# Fitting a minibinder to a TetR family regulator

An arginine on one of the target's helices offers a long, positively charged side chain to a binder, with a histidine beside it and a stretch of leucines and glutamates elsewhere in the site. The target is a TetR family transcriptional regulator from Mycolicibacterium phlei, and the binder is a helical protein of 75 residues. Every structure here, and every gain, loss or tie, is computed rather than measured.

Target sequence: MRRDIALRAAELFERQGVANTTAEQIAVAAGISLRTFYRHCPIKEEALNALLEEDTSKFLEEFERRPDDESLAVSAGAALVHAWGHSAGDTRRTVKIMLADPALKARWLAGVRRAQDLLVPLVAQRIGDQEGGLRASVLAALLVNYASTVLEHWVIHDQSRELDEIVEDARGVWTEIG

Starting binder: MSSIKMSVLLAYNRAVRGFLAKAEAAGNEEAVRRFEARVRRLLERVERGEITEDEAERELERILDEEEARLEAAS

Modelled complex:
Amino acid sequence: MRRDIALRAAELFERQGVANTTAEQIAVAAGISLRTFYRHCPIKEEALNALLEEDTSKFLEEFERRPDDESLAVSAGAALVHAWGHSAGDTRRTVKIMLADPALKARWLAGVRRAQDLLVPLVAQRIGDQEGGLRASVLAALLVNYASTVLEHWVIHDQSRELDEIVEDARGVWTEIG
Amino acid sequence: MSSIKMSVLLAYNRAVRGFLAKAEAAGNEEAVRRFEARVRRLLERVERGEITEDEAERELERILDEEEARLEAAS
């Protein structure tokens, strides 16, 4: 249901623009009542959030599954590829739609920050820090923003390569920092 | 695994957050604990393959309806 809301909203947003799309149109296209739509999407600009939720869950689950002796950067890159690199074109298309419209981009950025917050305890566990400690918090911010920047570049600028190739290309940046 | 899915649901799902905000504003700790327990068990059933994600989504809607009705009756 929530995935259907997001897919139907993406089609309408792409075809007629966000401004010309109503909550009622999305609800009809998704086969739900307007009441059910507003239960999940207080405003139409949040209609794509279910895909962000799904992809964030995949990212976090894969990060948690990675070997403890991997670097954090390798683990984050692998989790990114797992969550976004093997999806049908719907995920790449949806992210592209969100980045193209200012109101949808605001929802994307809020979602990235939520993913950062959710990653903190997983990083803390990996490095032996207190849950919510400063080291884990800073590392989670670095990892999520690295991952989201790579994803955004792939979606907008690099149509010729697979996501894993771009992840590998970008990994060298970590040696430049340290 | 269900712990990550629960955490993501709490962070992103507006229907779930909306209910919990209402229950917390009412000071109804039992409603919060019961709702979270019901959702956690639902996510565990999906993980075990006992129900599909579509079936779980329908059940979540039912859980929300039931718990909202209980919260109203308790006020």
């Amino acid at each position: 249901m929530r995935r259907d809301i997001a897919l139907r909203a993406a089609e309408l947003f792409e075809r007629q623009g966000v401004a010309n799309t109503t909550a009622e149109q999305i609800a009809v296209a998704a086969g739900i009542s307007l009441r059910t739509f507003y239960r999940h999407c207080p405003i139409k600009e949040e209609a794509l959030n279910a895909l962000l939720e799904e992809d964030t869950s995949k990212f976090l689950e894969e990060f948690e599954r990675r070997p403890d002796d991997e670097s954090l950067a390798v683990s984050a890159g692998a989790a990114l590829v797992h969550a976004w690199g093997h999806s049908a074109g719907d995920t790449r298309r949806t992210v592209k739609i969100m980045l193209a419209d200012p109101a949808l981009k605001a929802r994307w950025l809020a979602g990235v920050r939520r993913a950062q917050d959710l990653l903190v305890p997983l990083v803390a566990q990996r490095i032996g820090d207190q849950e919510g400690g400063l080291r884990a918090s800073v590392l989670a911010a670095l990892l999520v923003n690295y991952a989201s920047t790579v994803l955004e570049h792939w979606v907008i600028h690099d149509q010729s390569r697979e996501l894993d190739e771009i992840v590998e290309d970008a990994r060298g940046v970590w040696t430049e920092i340290g | 695994m269900s712990s990550i899915k629960m955490s993501v649901l709490l962070a992103y799902n507006r229907a779930v957050r909306g209910f919990l905000a209402k229950a917390e504003a009412a000071g109804n700790e039992e409603a919060v604990r019961r709702f979270e327990a019901r959702v956690r068990r639902l996510l565990e059933r999906v993980e075990r393959g006992e129900i599909t994600e579509d079936e779980a989504e329908r059940e979540l809607e039912r859980i929300l309806d039931e718990e909202e009705a209980r919260l109203e009756a308790a006020s």

The binder's helix 1 lies against the target's Leu60, Leu118 and Leu122, the start of helix 2 meets His40 and Pro42, and acidic residues on helix 4 face Arg39 and the N-terminus. Mutations are always in the binder, and the partners they touch are in the target.

## 1. Glutamate 57 to aspartate

Glu57, on helix 4, packs against the target's Met1 and Arg2, hydrogen bonds to both backbones and forms a salt bridge with Arg2. Shortening it leaves predicted binding about the same, so the starting design stays. Aspartate keeps the salt bridge and the Met1 hydrogen bond, which apparently suffice.

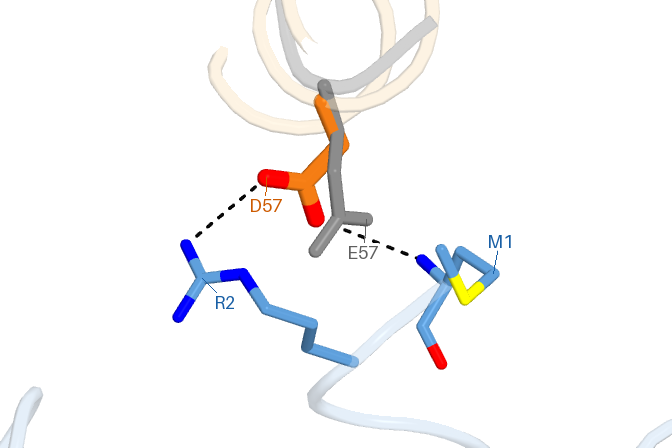
Glutamate 57 to aspartate beside Met1 and Arg2, with the old side chain gray, the new one orange and target residues blue. Here and below, any dashes link polar atoms that lie close in one sampled model; some don't hold up in repeat predictions, and the text doesn't count them.

## 2. Arginine 17 to proline, glutamate 61 to glutamine

Arg17, on helix 2, sits near the like-charged target Arg114. The binder's Glu61 pairs with Arg39, hydrogen bonds to His40 and touches Met1. This variant is far inferior by the score and cannot be placed reliably on the target. Proline may distort the helix, and glutamine gives up a charge, but the two effects cannot be separated.

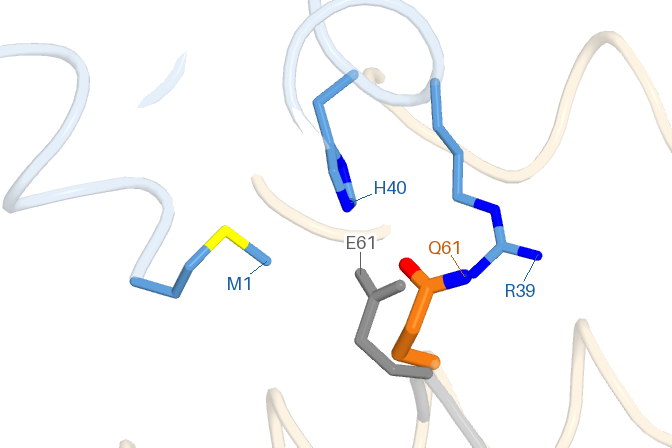
Glutamate 61 to glutamine near Met1, Arg39 and His40, with the variant laid onto the earlier pose.

## 3. Alanine 11 to methionine, arginine 14 to serine

Ala11, on helix 1, touches the target's Leu118, while Arg14, opening helix 2, rests on Pro42 and forms a salt bridge with Glu46. The pair is predicted to boost binding and becomes the best design so far. Met11 reaches Arg114 as well as Leu118, and Ser14 retains Pro42 while hydrogen bonding to Glu46. Fuller packing, a more compact polar contact, or both could be responsible.

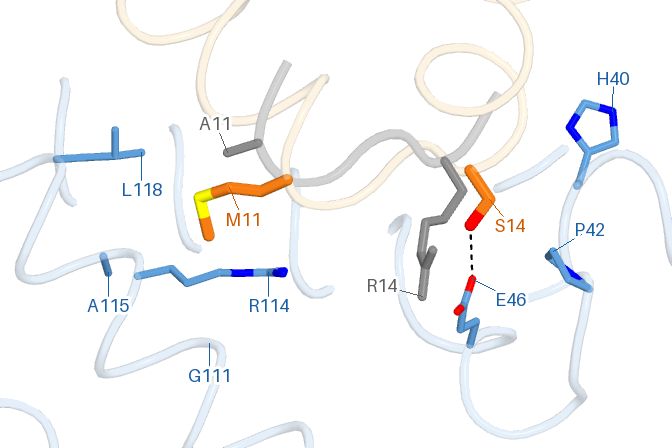
Alanine 11 to methionine and arginine 14 to serine, with target Pro42, Glu46, Arg114 and Leu118.

## 4. Leucine 9 to tyrosine, glutamate 57 to aspartate

Leu9, on helix 1, only grazes the target's Glu53, and Glu57 still holds the backbone of Met1 and Arg2. The variant is superior by the score, and both mutations are carried forward. Tyr9 merely brushes Arg2 and Glu53, and Asp57 keeps glutamate's contacts, so neither explains much directly. A small resettling may help, since the binder's Ala15 regains its backbone hydrogen bond to Arg39.

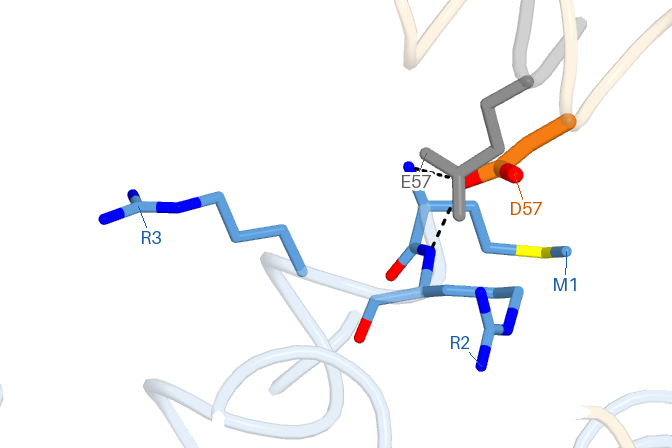
Glutamate 57 to aspartate beside target Met1, Arg2 and Arg3.

## 5. Valine 8 to leucine, aspartate 54 to leucine

Val8, on helix 1, nestles against the target's Glu53, Thr56 and Ser57, and Asp54, on helix 4, hydrogen bonds to the Met1 backbone. Together the mutations are predicted to diminish binding sharply. Leu54 cannot make that bond. Leu8 trades Glu53 for Leu118, and the binder's Ile4 and Lys5 lose packing, perhaps because extra bulk displaces the helix.

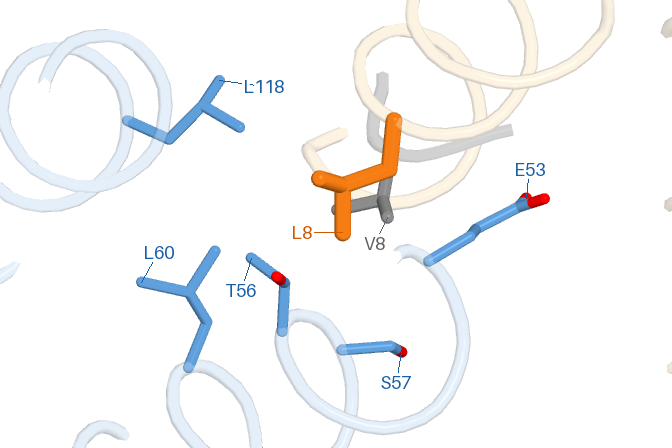
Valine 8 to leucine among target Glu53, Thr56, Ser57 and Leu118.

## 6. Tyrosine 12 to threonine, glutamate 61 to aspartate

Tyr12, ending helix 1, covers the target's Asn49, Leu52, Glu53 and Thr56, and its backbone hydrogen bonds to Arg2 and Asn49. The binder's Glu61 engages Met1, Arg39 and His40. By the score, the variant is far inferior. Asp61 keeps all those partners, whereas Thr12 touches only Glu53 and Arg114, making the missing ring the likelier cause.

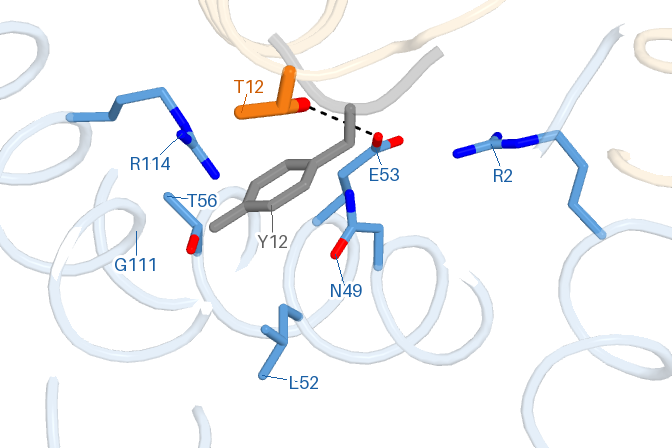
Tyrosine 12 to threonine near target Asn49, Leu52, Glu53, Thr56 and Arg114.

## 7. Serine 14 to asparagine

Ser14 touches the target's Pro42 and hydrogen bonds to Glu46. Asparagine is predicted to diminish binding, although it keeps both contacts and adds a hydrogen bond to the His40 backbone. The contacts do not explain the loss, but the larger side chain may fit less comfortably.

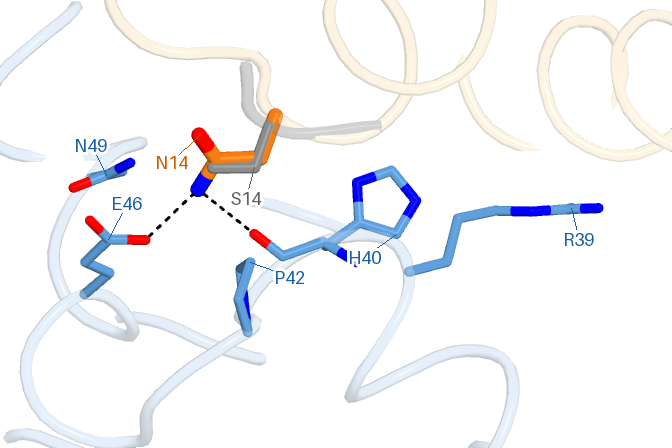
Serine 14 to asparagine beside target His40, Pro42 and Glu46.

## 8. Tyrosine 12 to methionine

Here the ring spanning the target's Asn49 to Thr56 is replaced on its own. The result is inferior by the score. Met12 still packs against Leu52, Glu53 and Thr56 and adds Arg114 and Leu118, but the backbone bonds to Arg2 and Asn49 disappear. A flexible chain probably seats this end of the helix less well than tyrosine does.

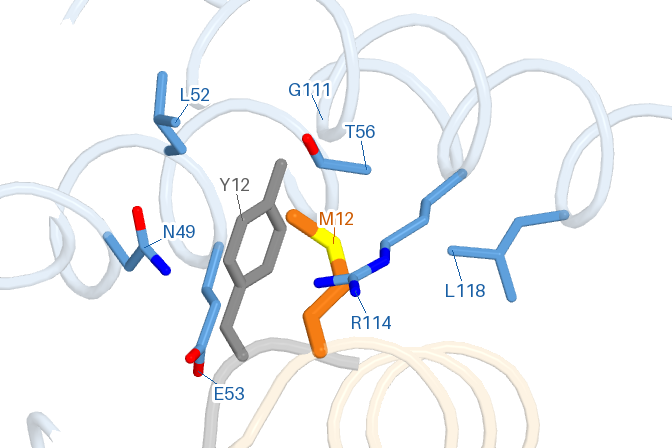
Tyrosine 12 to methionine among target Leu52, Glu53, Thr56, Arg114 and Leu118.

## 9. Serine 14 to tyrosine

The small hydroxyl side chain between the target's Pro42 and Glu46 gives way to an aromatic one. This is predicted to diminish binding greatly. Tyr14 lies against His40 and Pro42 without bonding to Glu46, and the binder's Tyr12 loses its bond to Asn49. As with asparagine, added size appears unwelcome.

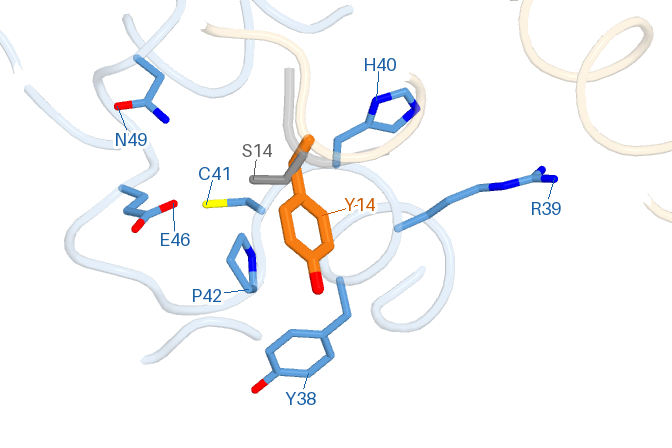
Serine 14 to tyrosine near target His40, Pro42, Glu46 and Asn49.

## 10. Lysine 5 to alanine, aspartate 57 to glutamate

Lys5, on helix 1, forms a salt bridge with the target's Glu61, while Asp57 holds Met1 and Arg2. The variant comes out far inferior by the score, with no dependable binding geometry. Glutamate served about equally well at 57 in the starting design, so suspicion falls on losing the lysine, though that is not tested alone.

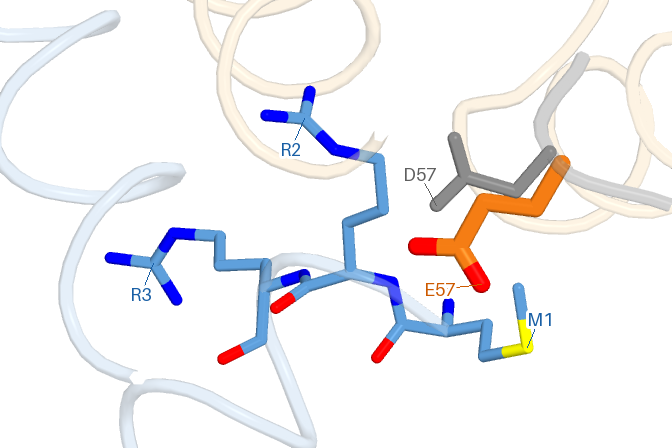
Aspartate 57 to glutamate near Met1, Arg2 and Arg3, with the variant laid onto the earlier pose.

## 11. Aspartate 65 to asparagine, glutamate 68 to arginine

Both acids, on helix 4, form salt bridges with the target's Arg39. Neutralizing one and reversing the other is predicted to diminish binding severely. Neither new residue keeps a stable contact, and the binder's Ala15 also lets go of Arg39. That arginine seems to need negative charge opposite it.

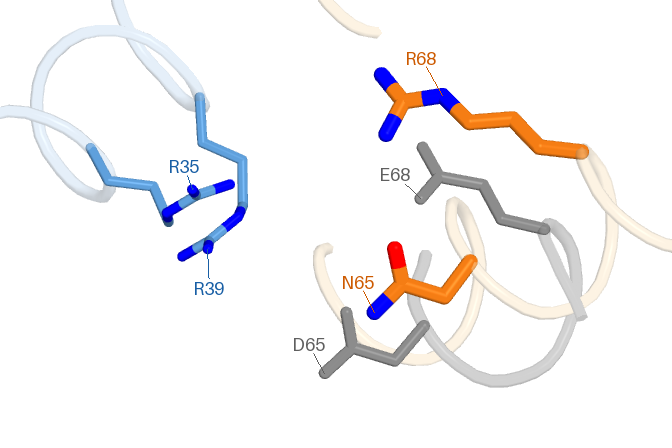
Aspartate 65 to asparagine and glutamate 68 to arginine, with target Arg35 and Arg39.

## 12. Asparagine 13 to histidine, alanine 15 to proline

Asn13, in the loop after helix 1, touches the target's Arg2. Ala15, early in helix 2, packs against Arg39 and His40 and makes a backbone hydrogen bond with Arg39. The score puts this variant far below the best design so far. His13 stays on Arg2, Pro15 moves onto His40 and Pro42, and the binder's Asp57 loses Arg2. These changes do not reveal which mutation is costly.

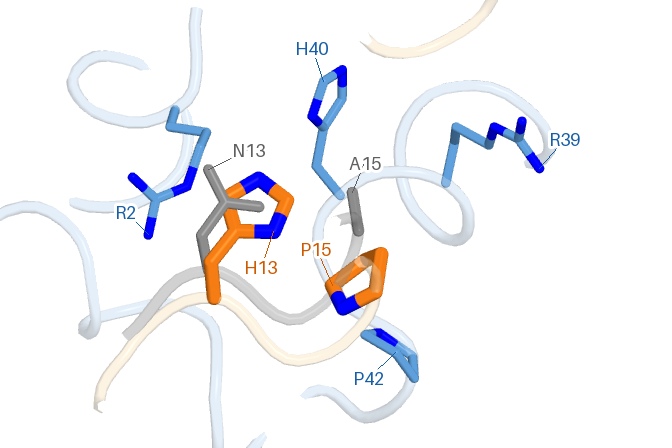
Asparagine 13 to histidine and alanine 15 to proline, with target Arg2, Arg39, His40 and Pro42.

## 13. Valine 8 to isoleucine, serine 14 to asparagine

Val8 sits against the target's Glu53, Thr56 and Ser57, and Ser14 against Pro42 and Glu46. The combination is predicted to diminish binding heavily, more than Asn14 did alone. Asn14 repeats its earlier contacts, while Ile8 exchanges Thr56 for Leu60. The binder's Ile4 loses packing, as it did in the Leu8 variant, suggesting little spare room at position 8.

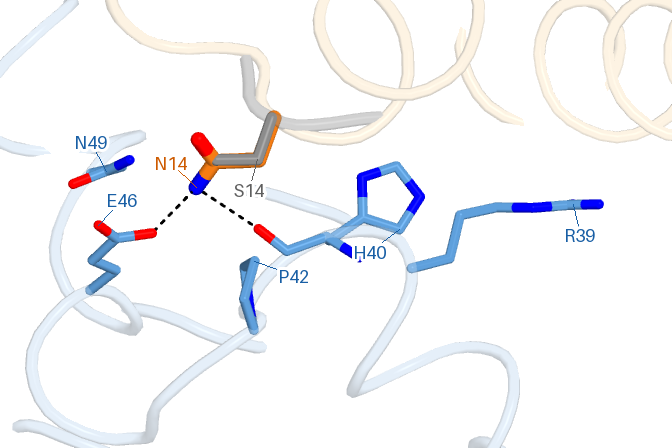
Serine 14 to asparagine, again beside target His40, Pro42 and Glu46.

## 14. Arginine 17 to tryptophan, leucine 64 to methionine

Arg17 now lies only loosely near the target's Glu46, and Leu64, on helix 4, packs against Arg39. This pair is far inferior by the score. Trp17 finds no lasting partner, Met64 scarcely reaches Arg39, and the binder's Lys5 loses its salt bridge. Weaker packing or a disturbed helix 2 could each contribute.

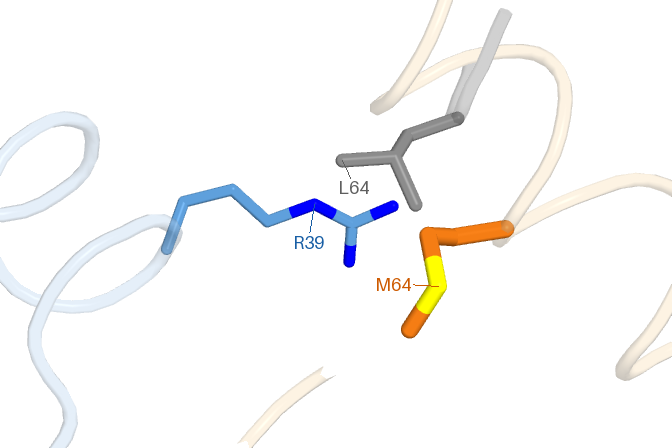
Leucine 64 to methionine beside target Arg39.

## 15. Serine 2 to lysine, tyrosine 12 to histidine

Ser2, near the binder's N-terminus, just skims the target's Glu61, while Tyr12 covers the patch around Leu52. The mutations are predicted to diminish binding drastically, and no convincing complex emerges. A smaller, more polar ring may cover that patch poorly, although Lys2 could share the blame.

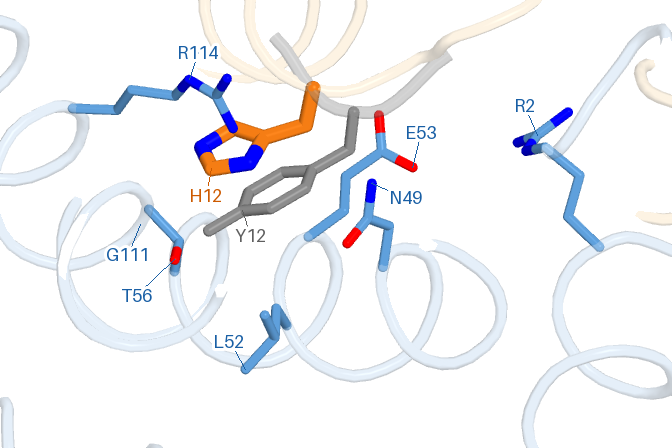
Tyrosine 12 to histidine near target Asn49, Leu52, Glu53 and Thr56.

## 16. Asparagine 13 to tryptophan, aspartate 54 to methionine

Asn13 rests on the target's Arg2, and Asp54 bonds to the Met1 backbone. By the score, this variant is much inferior. Trp13 adds contacts with Asn49, Ala50 and Glu53, but Met54 disengages and the binder's Tyr12 loses its bond to Arg2. The added surface apparently cannot make up for a weakened hold on the target's N-terminus.

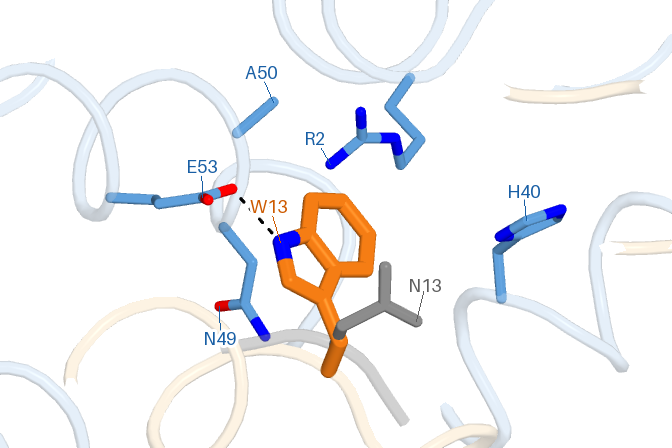
Asparagine 13 to tryptophan among target Arg2, Asn49, Ala50 and Glu53.

## 17. Lysine 5 to arginine, methionine 11 to proline

Lys5 pairs with the target's Glu61, and Met11 now packs against Gly111 and Arg114. A steep drop in binding is predicted. The binder shifts, leaving Arg5 against Glu54 and Pro11 without a steady partner. Proline late in helix 1 probably disrupts its backbone hydrogen bonding, though the arginine may contribute too.

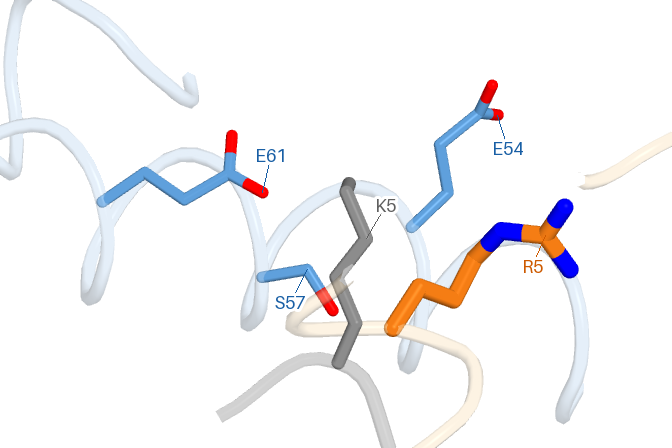
Lysine 5 to arginine near target Glu54, Ser57 and Glu61.

## 18. Alanine 15 to proline

Ala15 touches the target's Arg39 and His40, with a backbone hydrogen bond to Arg39. On its own, proline is predicted to boost binding, and it is kept. It gives up that bond and packs against His40 and Pro42. Proline is often comfortable in a helix's first turn, where it may stiffen the backbone. The loss in variant 12 therefore points to His13, alone or in combination.

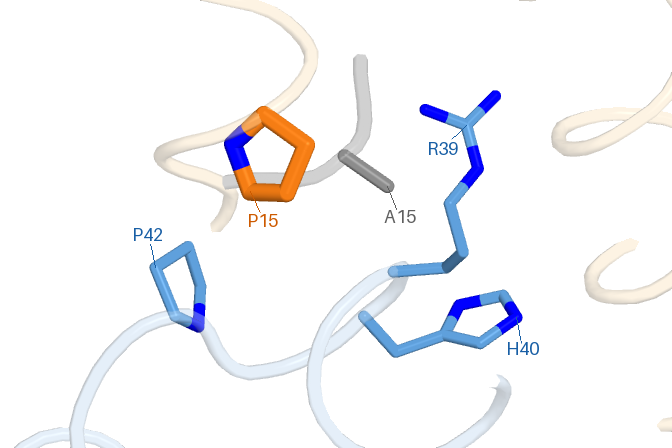
Alanine 15 to proline beside target Arg39, His40 and Pro42.

## What this target wants from a binder

The best design overall comes from variant 18 and carries Tyr9, Met11, Ser14, Pro15 and Asp57. It is far superior to the start by the score, with a confidently predicted interface.

Final binder: MSSIKMSVYLMYNSPVRGFLAKAEAAGNEEAVRRFEARVRRLLERVERGEITEDEADRELERILDEEEARLEAAS

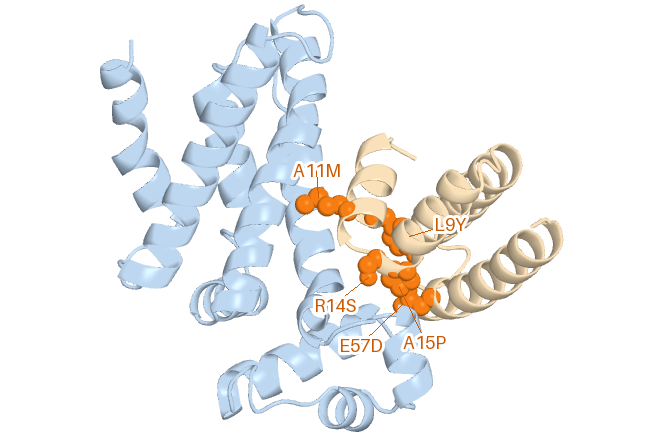
The final complex, with the target pale blue, the binder pale orange and side chains that differ from the start as orange spheres.

On helix 1, the predictions favor Ile4 against the target's Leu60 and Leu122, Lys5 opposite its Glu61, a compact valine at 8, and tyrosine at 12 over Leu52 and Thr56. Met11 packs against Gly111 and Arg114, though its benefit, like that of Tyr9, is never isolated. At the start of helix 2 they favor a small hydrogen-bonding residue at 14 for the target's Glu46, then proline against His40 and Pro42.

On helix 4 they favor acids, with positions 54 and 57 facing the target's N-terminus and 61 and 65 facing Arg39 and His40. Most evidence for these comes from paired mutations. The predictions argue against removing those charges, enlarging positions 8, 13 or 14, replacing Tyr12, or putting proline within helix 1, even when a substitution brings new contacts.